The target is a bacterial multi-ubiquitin domain-containing protein, with this sequence: MSENRENPGHHDHDEDHEKTRTIVVNGREKEVSQKEISFNEVVILAFGSAPGGDNIIFTVTYKRGHGDKPEGTLVEGDSVKIKDGMIFNVTRTDKS

The starting design is an 82-residue minibinder: SYEEFLRESEATFRFFEENFIFSERQKARVRRLGGEAYLAVRRGDRRRIRRVLREVMRGAGVEDVNLEEFYKYFMRWVRRRQ

Structure prediction before any mutation:
Amino acid sequence: MSENRENPGHHDHDEDHEKTRTIVVNGREKEVSQKEISFNEVVILAFGSAPGGDNIIFTVTYKRGHGDKPEGTLVEGDSVKIKDGMIFNVTRTDKS
Amino acid sequence: SYEEFLRESEATFRFFEENFIFSERQKARVRRLGGEAYLAVRRGDRRRIRRVLREVMRGAGVEDVNLEEFYKYFMRWVRRRQ
């Protein structure tokens, strides 16, 4: 997995011009700068590679999300707004 | 106290449930692990904490290669509660 802020000269928040957010993916804290995160992006954060493989299914759920629906399922092709402290769970299933 | 144990065990179990998905069969075991984690934290037993967290991760189907990152996250949560 590639973290866009892993360089030794790590940036203070004022260098990004945009706020950064801390989310949790499968029990690991990740700092991200996007306002929304897609299904594929969450899977990459969880497993280090894009969704792939002939019979691999990923299930993405989240908690502590925005507003009226702080919990839900993120399906392939969709994105969800990120909130600081938002928690994602990504499960990998091999259906064969 | 026993009341403190019950309260903190439940809080720890809820923390696990917020982060991972467990089947109903697995929840009973993870609830017990919540109490074991709390007691290990009180004793400063870092090895026992890691073993409990590994079992939580395995109950959720998450590989224990992530153990040290989850341990750091868990311990940060513990410190915020003090």

The site lies mostly on the target's strands, which supply Val24, Arg28, Glu29, Thr61 to Lys63, and Ile87 to Arg92. Loops add Asn26, Gly27 and Arg64, and a helix adds Phe47. Every structure and outcome here is computed, not measured. Each variant is made from, and compared with, the best design so far, called the parent.

Would you expect Glu17Asp to help the binder engage the target? Glu17, in the binder's first helix, makes a backbone hydrogen bond to target Lys63. No, the change should hinder engagement, and it is dropped. The variant cannot be placed reliably on the target. Since the charge is preserved, side-chain length or helix preference may matter in this parent.

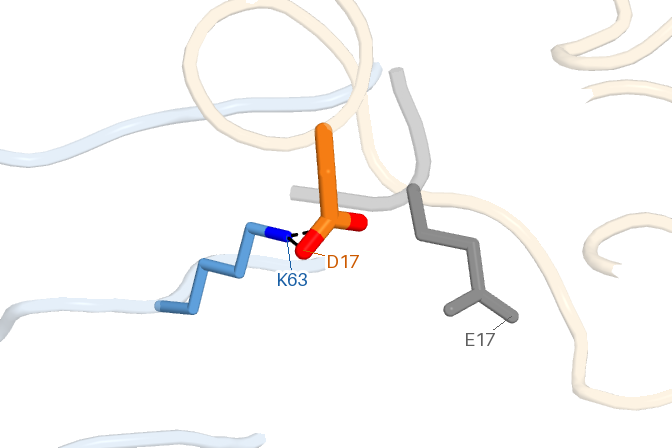
Glu17Asp beside target Lys63, with the old side chain gray, the new one orange and the target's residue blue. Each close-up shows one of several predicted models, with close polar atoms joined by dashes; the text counts only contacts that most of the models share.

Does Glu18His leave binding unchanged? Binder Glu18 forms a salt bridge with target Arg64 and rests against Ile87. No, predicted binding falls sharply, and no dependable pose emerges. Histidine, being mostly neutral, is probably a poor substitute for an acid beside arginine.

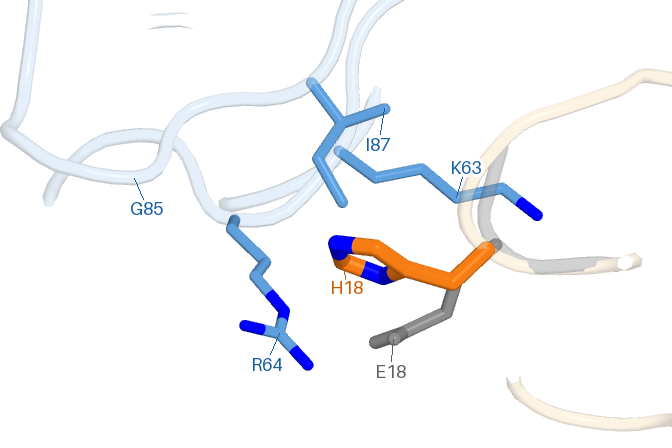
Glu18His, overlaid on the parent's pose, near target Lys63, Arg64 and Ile87.

What, is the effect of Glu17Arg, which reverses the charge of the residue bonded to target Lys63? Negative, by prediction, so the starting design remains the parent. The variant's placement is uncertain, though repulsion between arginine and lysine is a plausible cause.

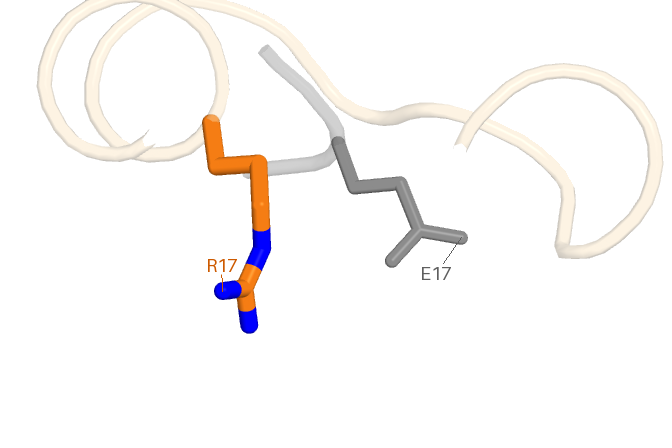
Glu17Arg, with no target residue close enough to draw.

How, do Asn19Trp and Tyr73Arg change binding? Binder Asn19 touches target Ile87 and makes a backbone hydrogen bond to Asn89, while Tyr73, in the binder's fourth helix, lies against target Val24, Gly27 and Glu29. They boost predicted binding, and this variant becomes the parent.

The pose shifts. Trp19 takes over the patch that Tyr73 covered, and Arg73 hydrogen-bonds to the backbone of target Gly27. Binder Ile21 gains contact with target Tyr62, Lys63 and Ile87, while binder Asn66 and Glu69 stop packing against target Arg28, and binder Phe70 leaves Gly27. A broad indole ring may suit the surface that a glycine leaves open, but neither change can be credited alone.

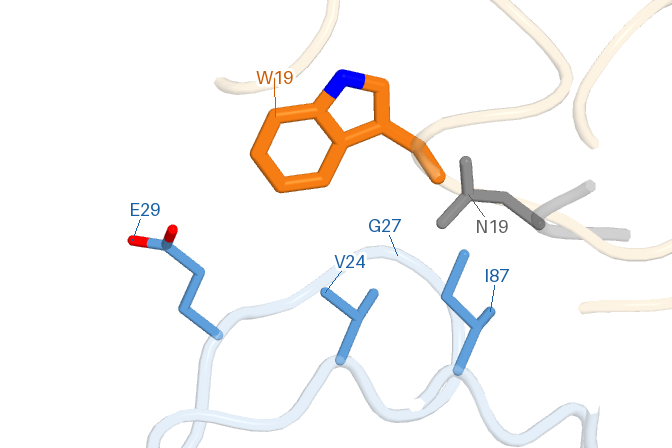
Asn19Trp with target Val24, Gly27, Glu29 and Ile87.

Would you expect Phe20Ile with Ile21Arg to help? Both sit in a binder loop. Phe20 covers target Asn26 and Gly27 and makes a backbone hydrogen bond to Lys63. Ile21 nestles among target Thr61 to Lys63 and Ile87 to Asn89, with a backbone hydrogen bond to Asn89. No, the pair should greatly hinder engagement. No credible pose remains, and either losing the ring or pushing a charge into a packed site could be responsible.

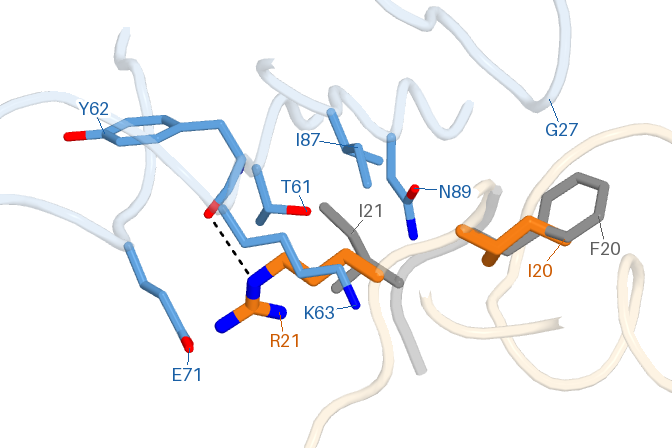
Phe20Ile and Ile21Arg near target Gly27, Tyr62, Lys63, Ile87 and Asn89.

Does Gly59Leu leave binding unchanged, given that Gly59, in the binder's third helix, has no lasting contact with the target? No, predicted binding goes up, and the change is kept. Leu59 has no lasting contact either, so the interface does not explain the gain. Leucine favors helices more than glycine does and may steady the binder's fold.

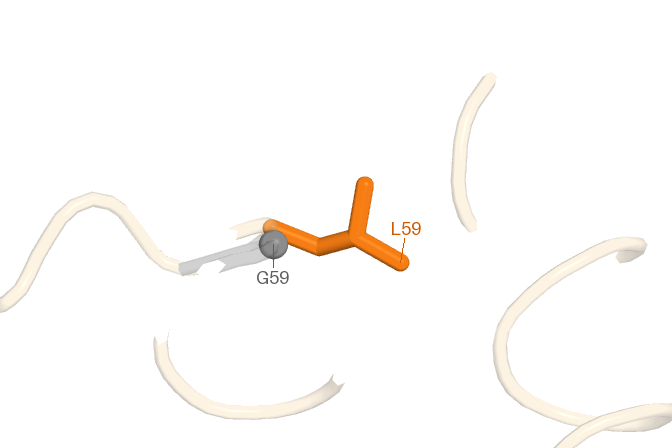
Gly59Leu, with no target residue near enough to show.

What's the effect of Phe20Ile alone, replacing the ring that lies on target Asn26 and Gly27? Strongly negative in the prediction, with no trustworthy pose. This change is thus damaging even without Ile21Arg. Hydrophobicity seems insufficient here, perhaps because a branched side chain cannot lie along the target loop as a flat ring can.

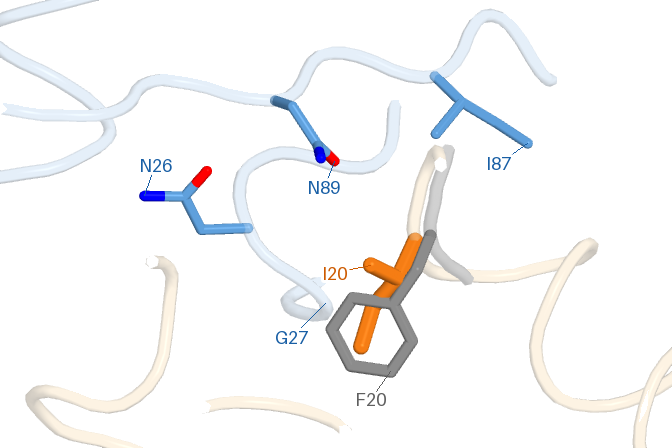
Phe20Ile with target Asn26, Gly27, Ile87 and Asn89.

What do the loop changes Asp64Glu and Val65Ser do to binding? Binder Asp64 makes a backbone hydrogen bond to target Arg28 and leans on Phe47, and binder Val65 touches target Asn26. They severely erode modelled binding. Neither new residue keeps a stable contact, suggesting that the longer acid, the smaller polar serine, or both loosen this loop's fit.

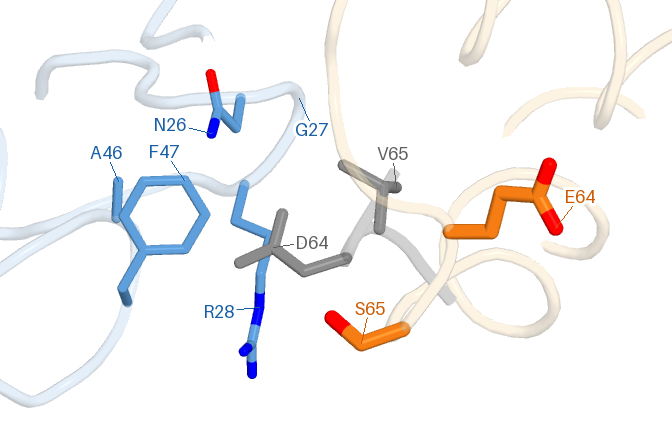
Asp64Glu and Val65Ser near target Asn26, Arg28 and Phe47.

Should Trp19Asn with Ile21Gly help the binder engage? Trp19 covers target Val24, Gly27 and Glu29, and Ile21 sits against the strands bearing target Tyr62 and Ile87. No, engagement is expected to suffer badly, and the binder finds no settled position. Both changes strip away nonpolar surface, a likely cause, although their shares cannot be separated.

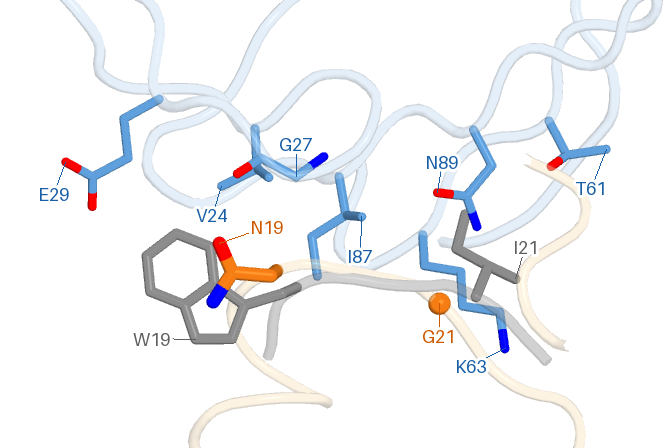
Trp19Asn and Ile21Gly with target Val24, Gly27, Glu29, Lys63 and Ile87.

Do Ile21His and Arg73Tyr leave binding as it is? Ile21 packs against the target strands, and Arg73 bonds to the backbone of target Gly27. No, predicted binding drops steeply, without a reliable pose. Histidine may be too polar for position 21, and the restored tyrosine may compete with Trp19 for its former patch.

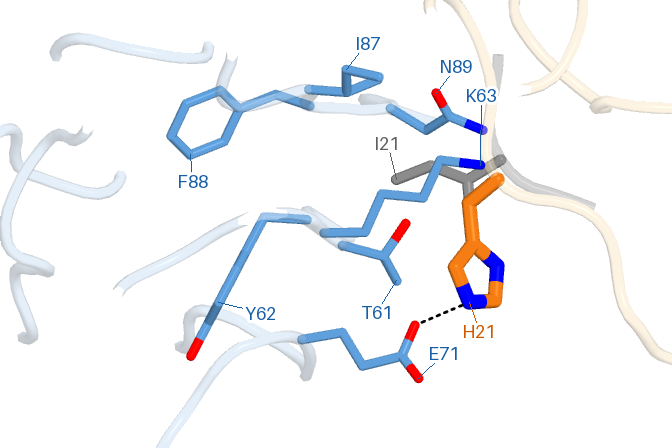
Ile21His among target Thr61 to Lys63 and Ile87 to Asn89.

What's the combined effect of Glu17Arg and Val62Ala? Glu17 has its backbone bond to target Lys63, and Val62, in a binder loop, touches target Asn26. Very negative, as computed, and the placement is unresolved. Glu17Arg was already unfavorable in the starting design. Trimming the valine may cost some packing too, but that change is not tested alone.

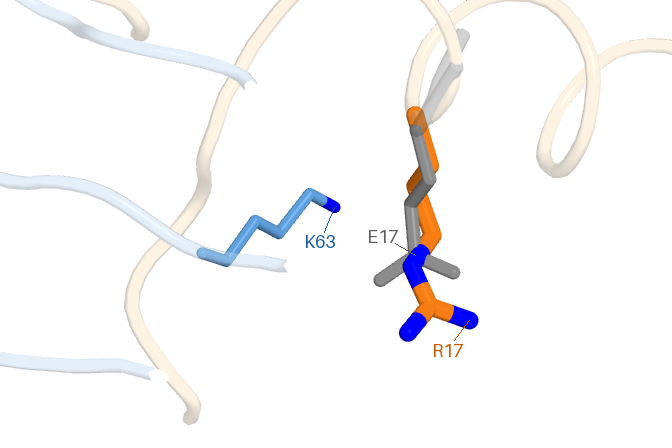
Glu17Arg beside target Lys63.

How do Ile21Thr and Val62Tyr alter binding, when Ile21 rests on the target strands and Val62 on target Asn26? They erode predicted binding heavily, leaving no convincing pose. Threonine keeps isoleucine's branching but is smaller and more polar, while tyrosine may crowd the space that valine fills. Either could upset the fit.

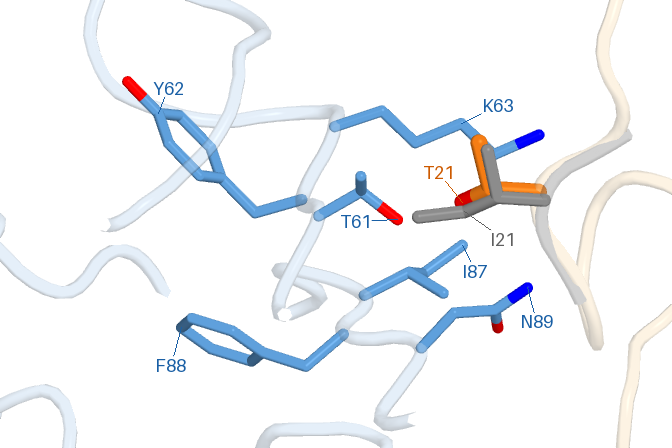
Ile21Thr, overlaid on the parent's pose, among target Thr61 to Lys63 and Ile87 to Asn89.

Would you expect Glu17Asp with Arg25Glu to help? Glu17 bonds through the backbone to target Lys63, while Arg25, in the binder's second helix, has no regular target contact. Yes, the pair should help, and both changes enter the parent.

Asp17 keeps the backbone bond and adds a salt bridge to Lys63, while Glu25 makes no persistent contact. The bridge is an attractive explanation, yet Glu17Asp alone set the starting design back. Its value may depend on the shifted pose, on other changes kept since then, or on the charge reversal at position 25, which could also help by itself.

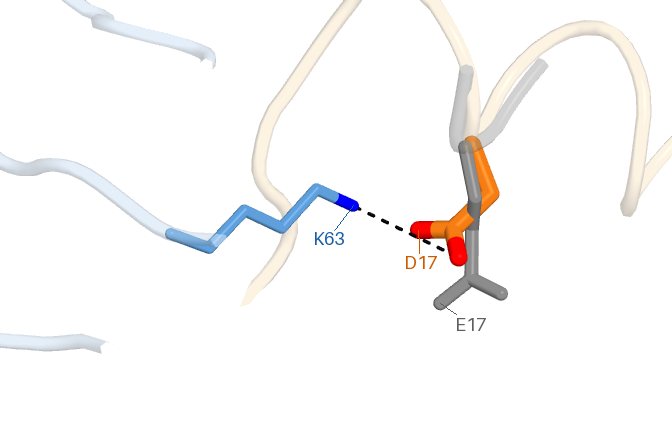
Glu17Asp next to target Lys63.

Is binding unchanged by Ala60Lys? Ala60, in the binder's third helix, makes a backbone hydrogen bond to target Asn89. No, computed binding goes down. Lys60 only grazes Asn89, binder Ile21 loses its own backbone bond to that residue, and binder Glu63 loses its salt bridge to target Arg92. Although binder Val65 gains contact with target Arg28, the long lysine seems to disturb a close approach to the strand.

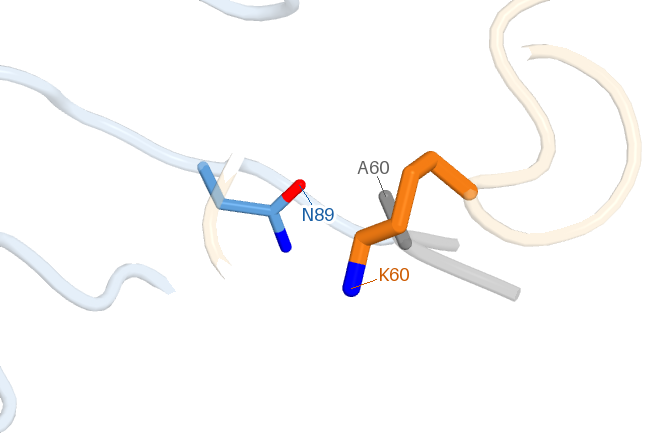
Ala60Lys beside target Asn89.

What's the effect of Asp17Ser with Phe20Leu? Asp17 forms the salt bridge to target Lys63, Phe20 covers target Asn26 and Gly27, and both make backbone bonds to Lys63. The prediction is strongly negative, with no secure pose. Serine gives up the charge and leucine the flat ring, and either loss could matter.

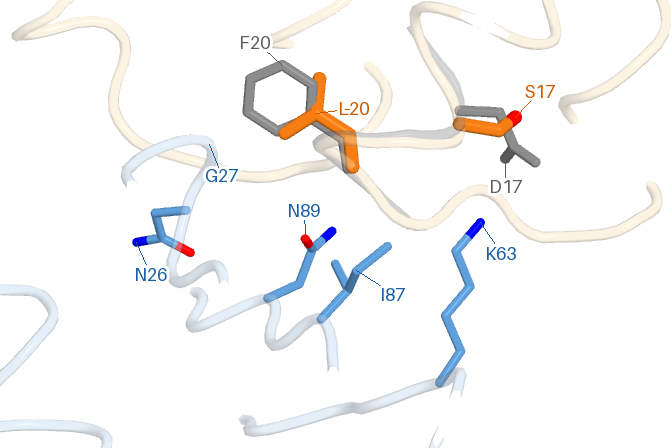
Asp17Ser and Phe20Leu near target Asn26, Gly27 and Lys63.

Briefly, how do Phe20Thr and Gly61Asn change binding? Phe20 lies on target Asn26 and Gly27, and Gly61, in a binder loop, makes a backbone hydrogen bond to target Thr91. They greatly weaken expected binding, and the arrangement of the complex becomes uncertain. Losing the ring fits the earlier results at position 20, and asparagine may also be awkward where glycine lets the backbone come close.

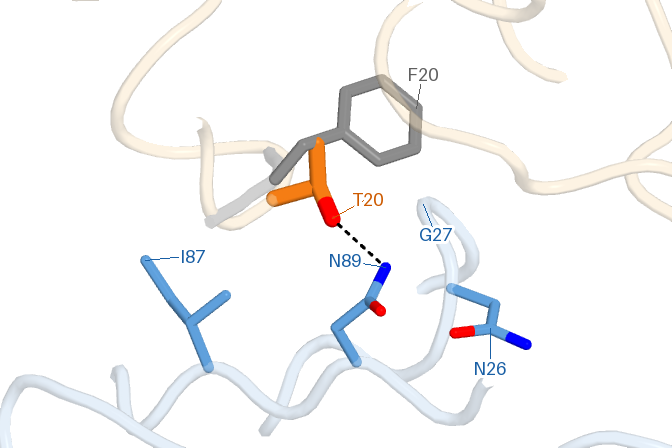
Phe20Thr with target Asn26, Gly27, Ile87 and Asn89.

Would you expect Ile21Trp to help, putting a larger hydrophobic group where isoleucine meets target Thr61 to Lys63 and Ile87 to Asn89? No, it should hinder engagement severely. No firm pose is found. This single change suggests that the site selects for size and shape, with too little room for an indole.

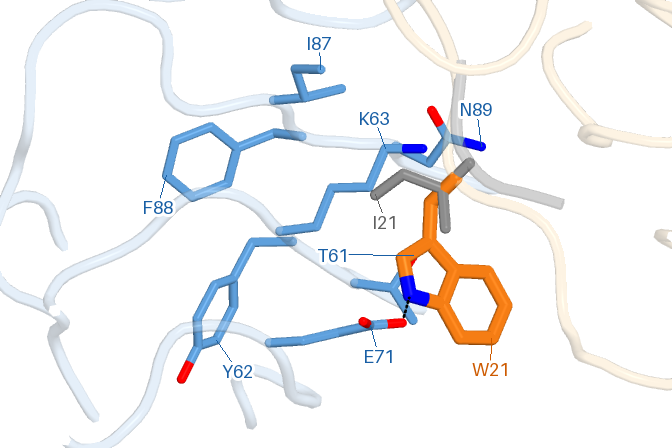
Ile21Trp among target Thr61 to Lys63, Glu71 and Ile87 to Asn89.

Do Glu18Trp and Glu63Asp leave binding unchanged? In this parent, Glu18 only brushes target Arg64 and Ile87, and the loop residue Glu63 forms a salt bridge with target Arg92. No, predicted binding falls a long way. Trp18 lies against Arg64 and Asp63 keeps the bridge, so the contacts do not explain the loss. As with Glu18His, removing an acid near Arg64 may contribute.

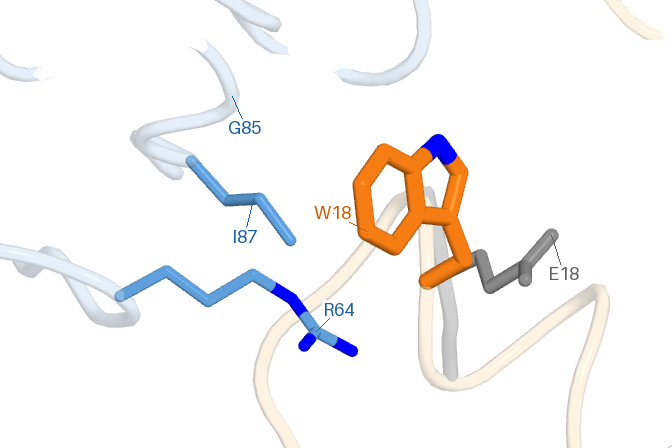
Glu18Trp with target Arg64, Gly85 and Ile87.

What, is the effect of Phe20Tyr, which adds a hydroxyl to the ring on target Asn26 and Gly27? Positive, by prediction, and the change is kept. Tyr20 retains the same packing and the backbone bond to target Lys63. Preserving the flat ring probably explains why it is tolerated, but no new contact accounts for the gain.

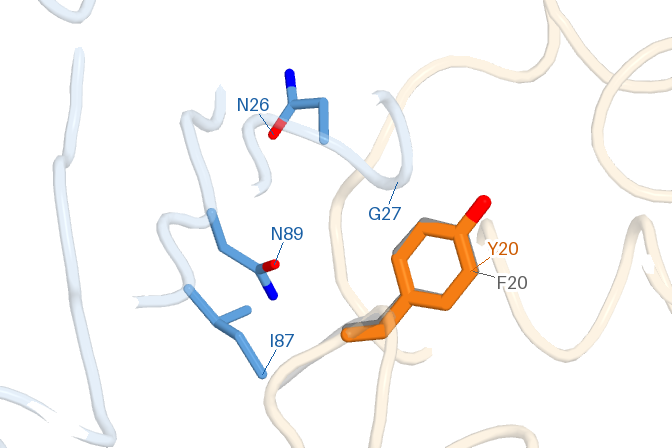
Phe20Tyr with target Asn26, Gly27, Ile87 and Asn89.

This variant is the best design overall, carrying Glu17Asp, Asn19Trp, Phe20Tyr, Arg25Glu, Gly59Leu and Tyr73Arg. It is predicted to bind far better than the start, with a confidently modelled interface. Its sequence is: SYEEFLRESEATFRFFDEWYIFSEEQKARVRRLGGEAYLAVRRGDRRRIRRVLREVMRLAGVEDVNLEEFYKRFMRWVRRRQ

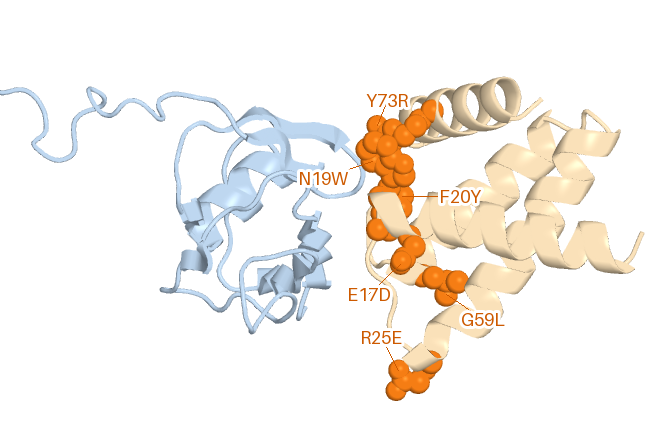
The final complex, with the target pale blue, the binder pale orange and the side chains that differ from the start as orange spheres.

The predictions favor an interface centered on binder positions 19 to 21. Tryptophan at 19 covers target Val24, Gly27 and Glu29, although its contribution is never isolated. Position 20 calls for an aromatic ring against target Asn26 and Gly27, with tyrosine ahead of phenylalanine. Position 21 suits a compact, nonpolar isoleucine against the strands bearing target Tyr62 and Ile87. Every variant that removes the ring at 20 or replaces Ile21 fares far worse, though most carry a second change.

Around this center, the favored design pairs acids with the target's bases: binder Asp17 with Lys63, Glu63 with Arg92, and Glu69 with Arg28. The binder's small Ala60 and Gly61 make backbone bonds to target Asn89 and Thr91, while its Val62, Asn66 and Arg73 meet target Asn26, Arg28 and Gly27 respectively. Leucine at 59 appears to help indirectly. The predictions argue against arginine at 17 and lysine at 60, and they suggest keeping the acid at 18 and the Asp64 and Val65 pair, even though these are not among the final design's main contacts.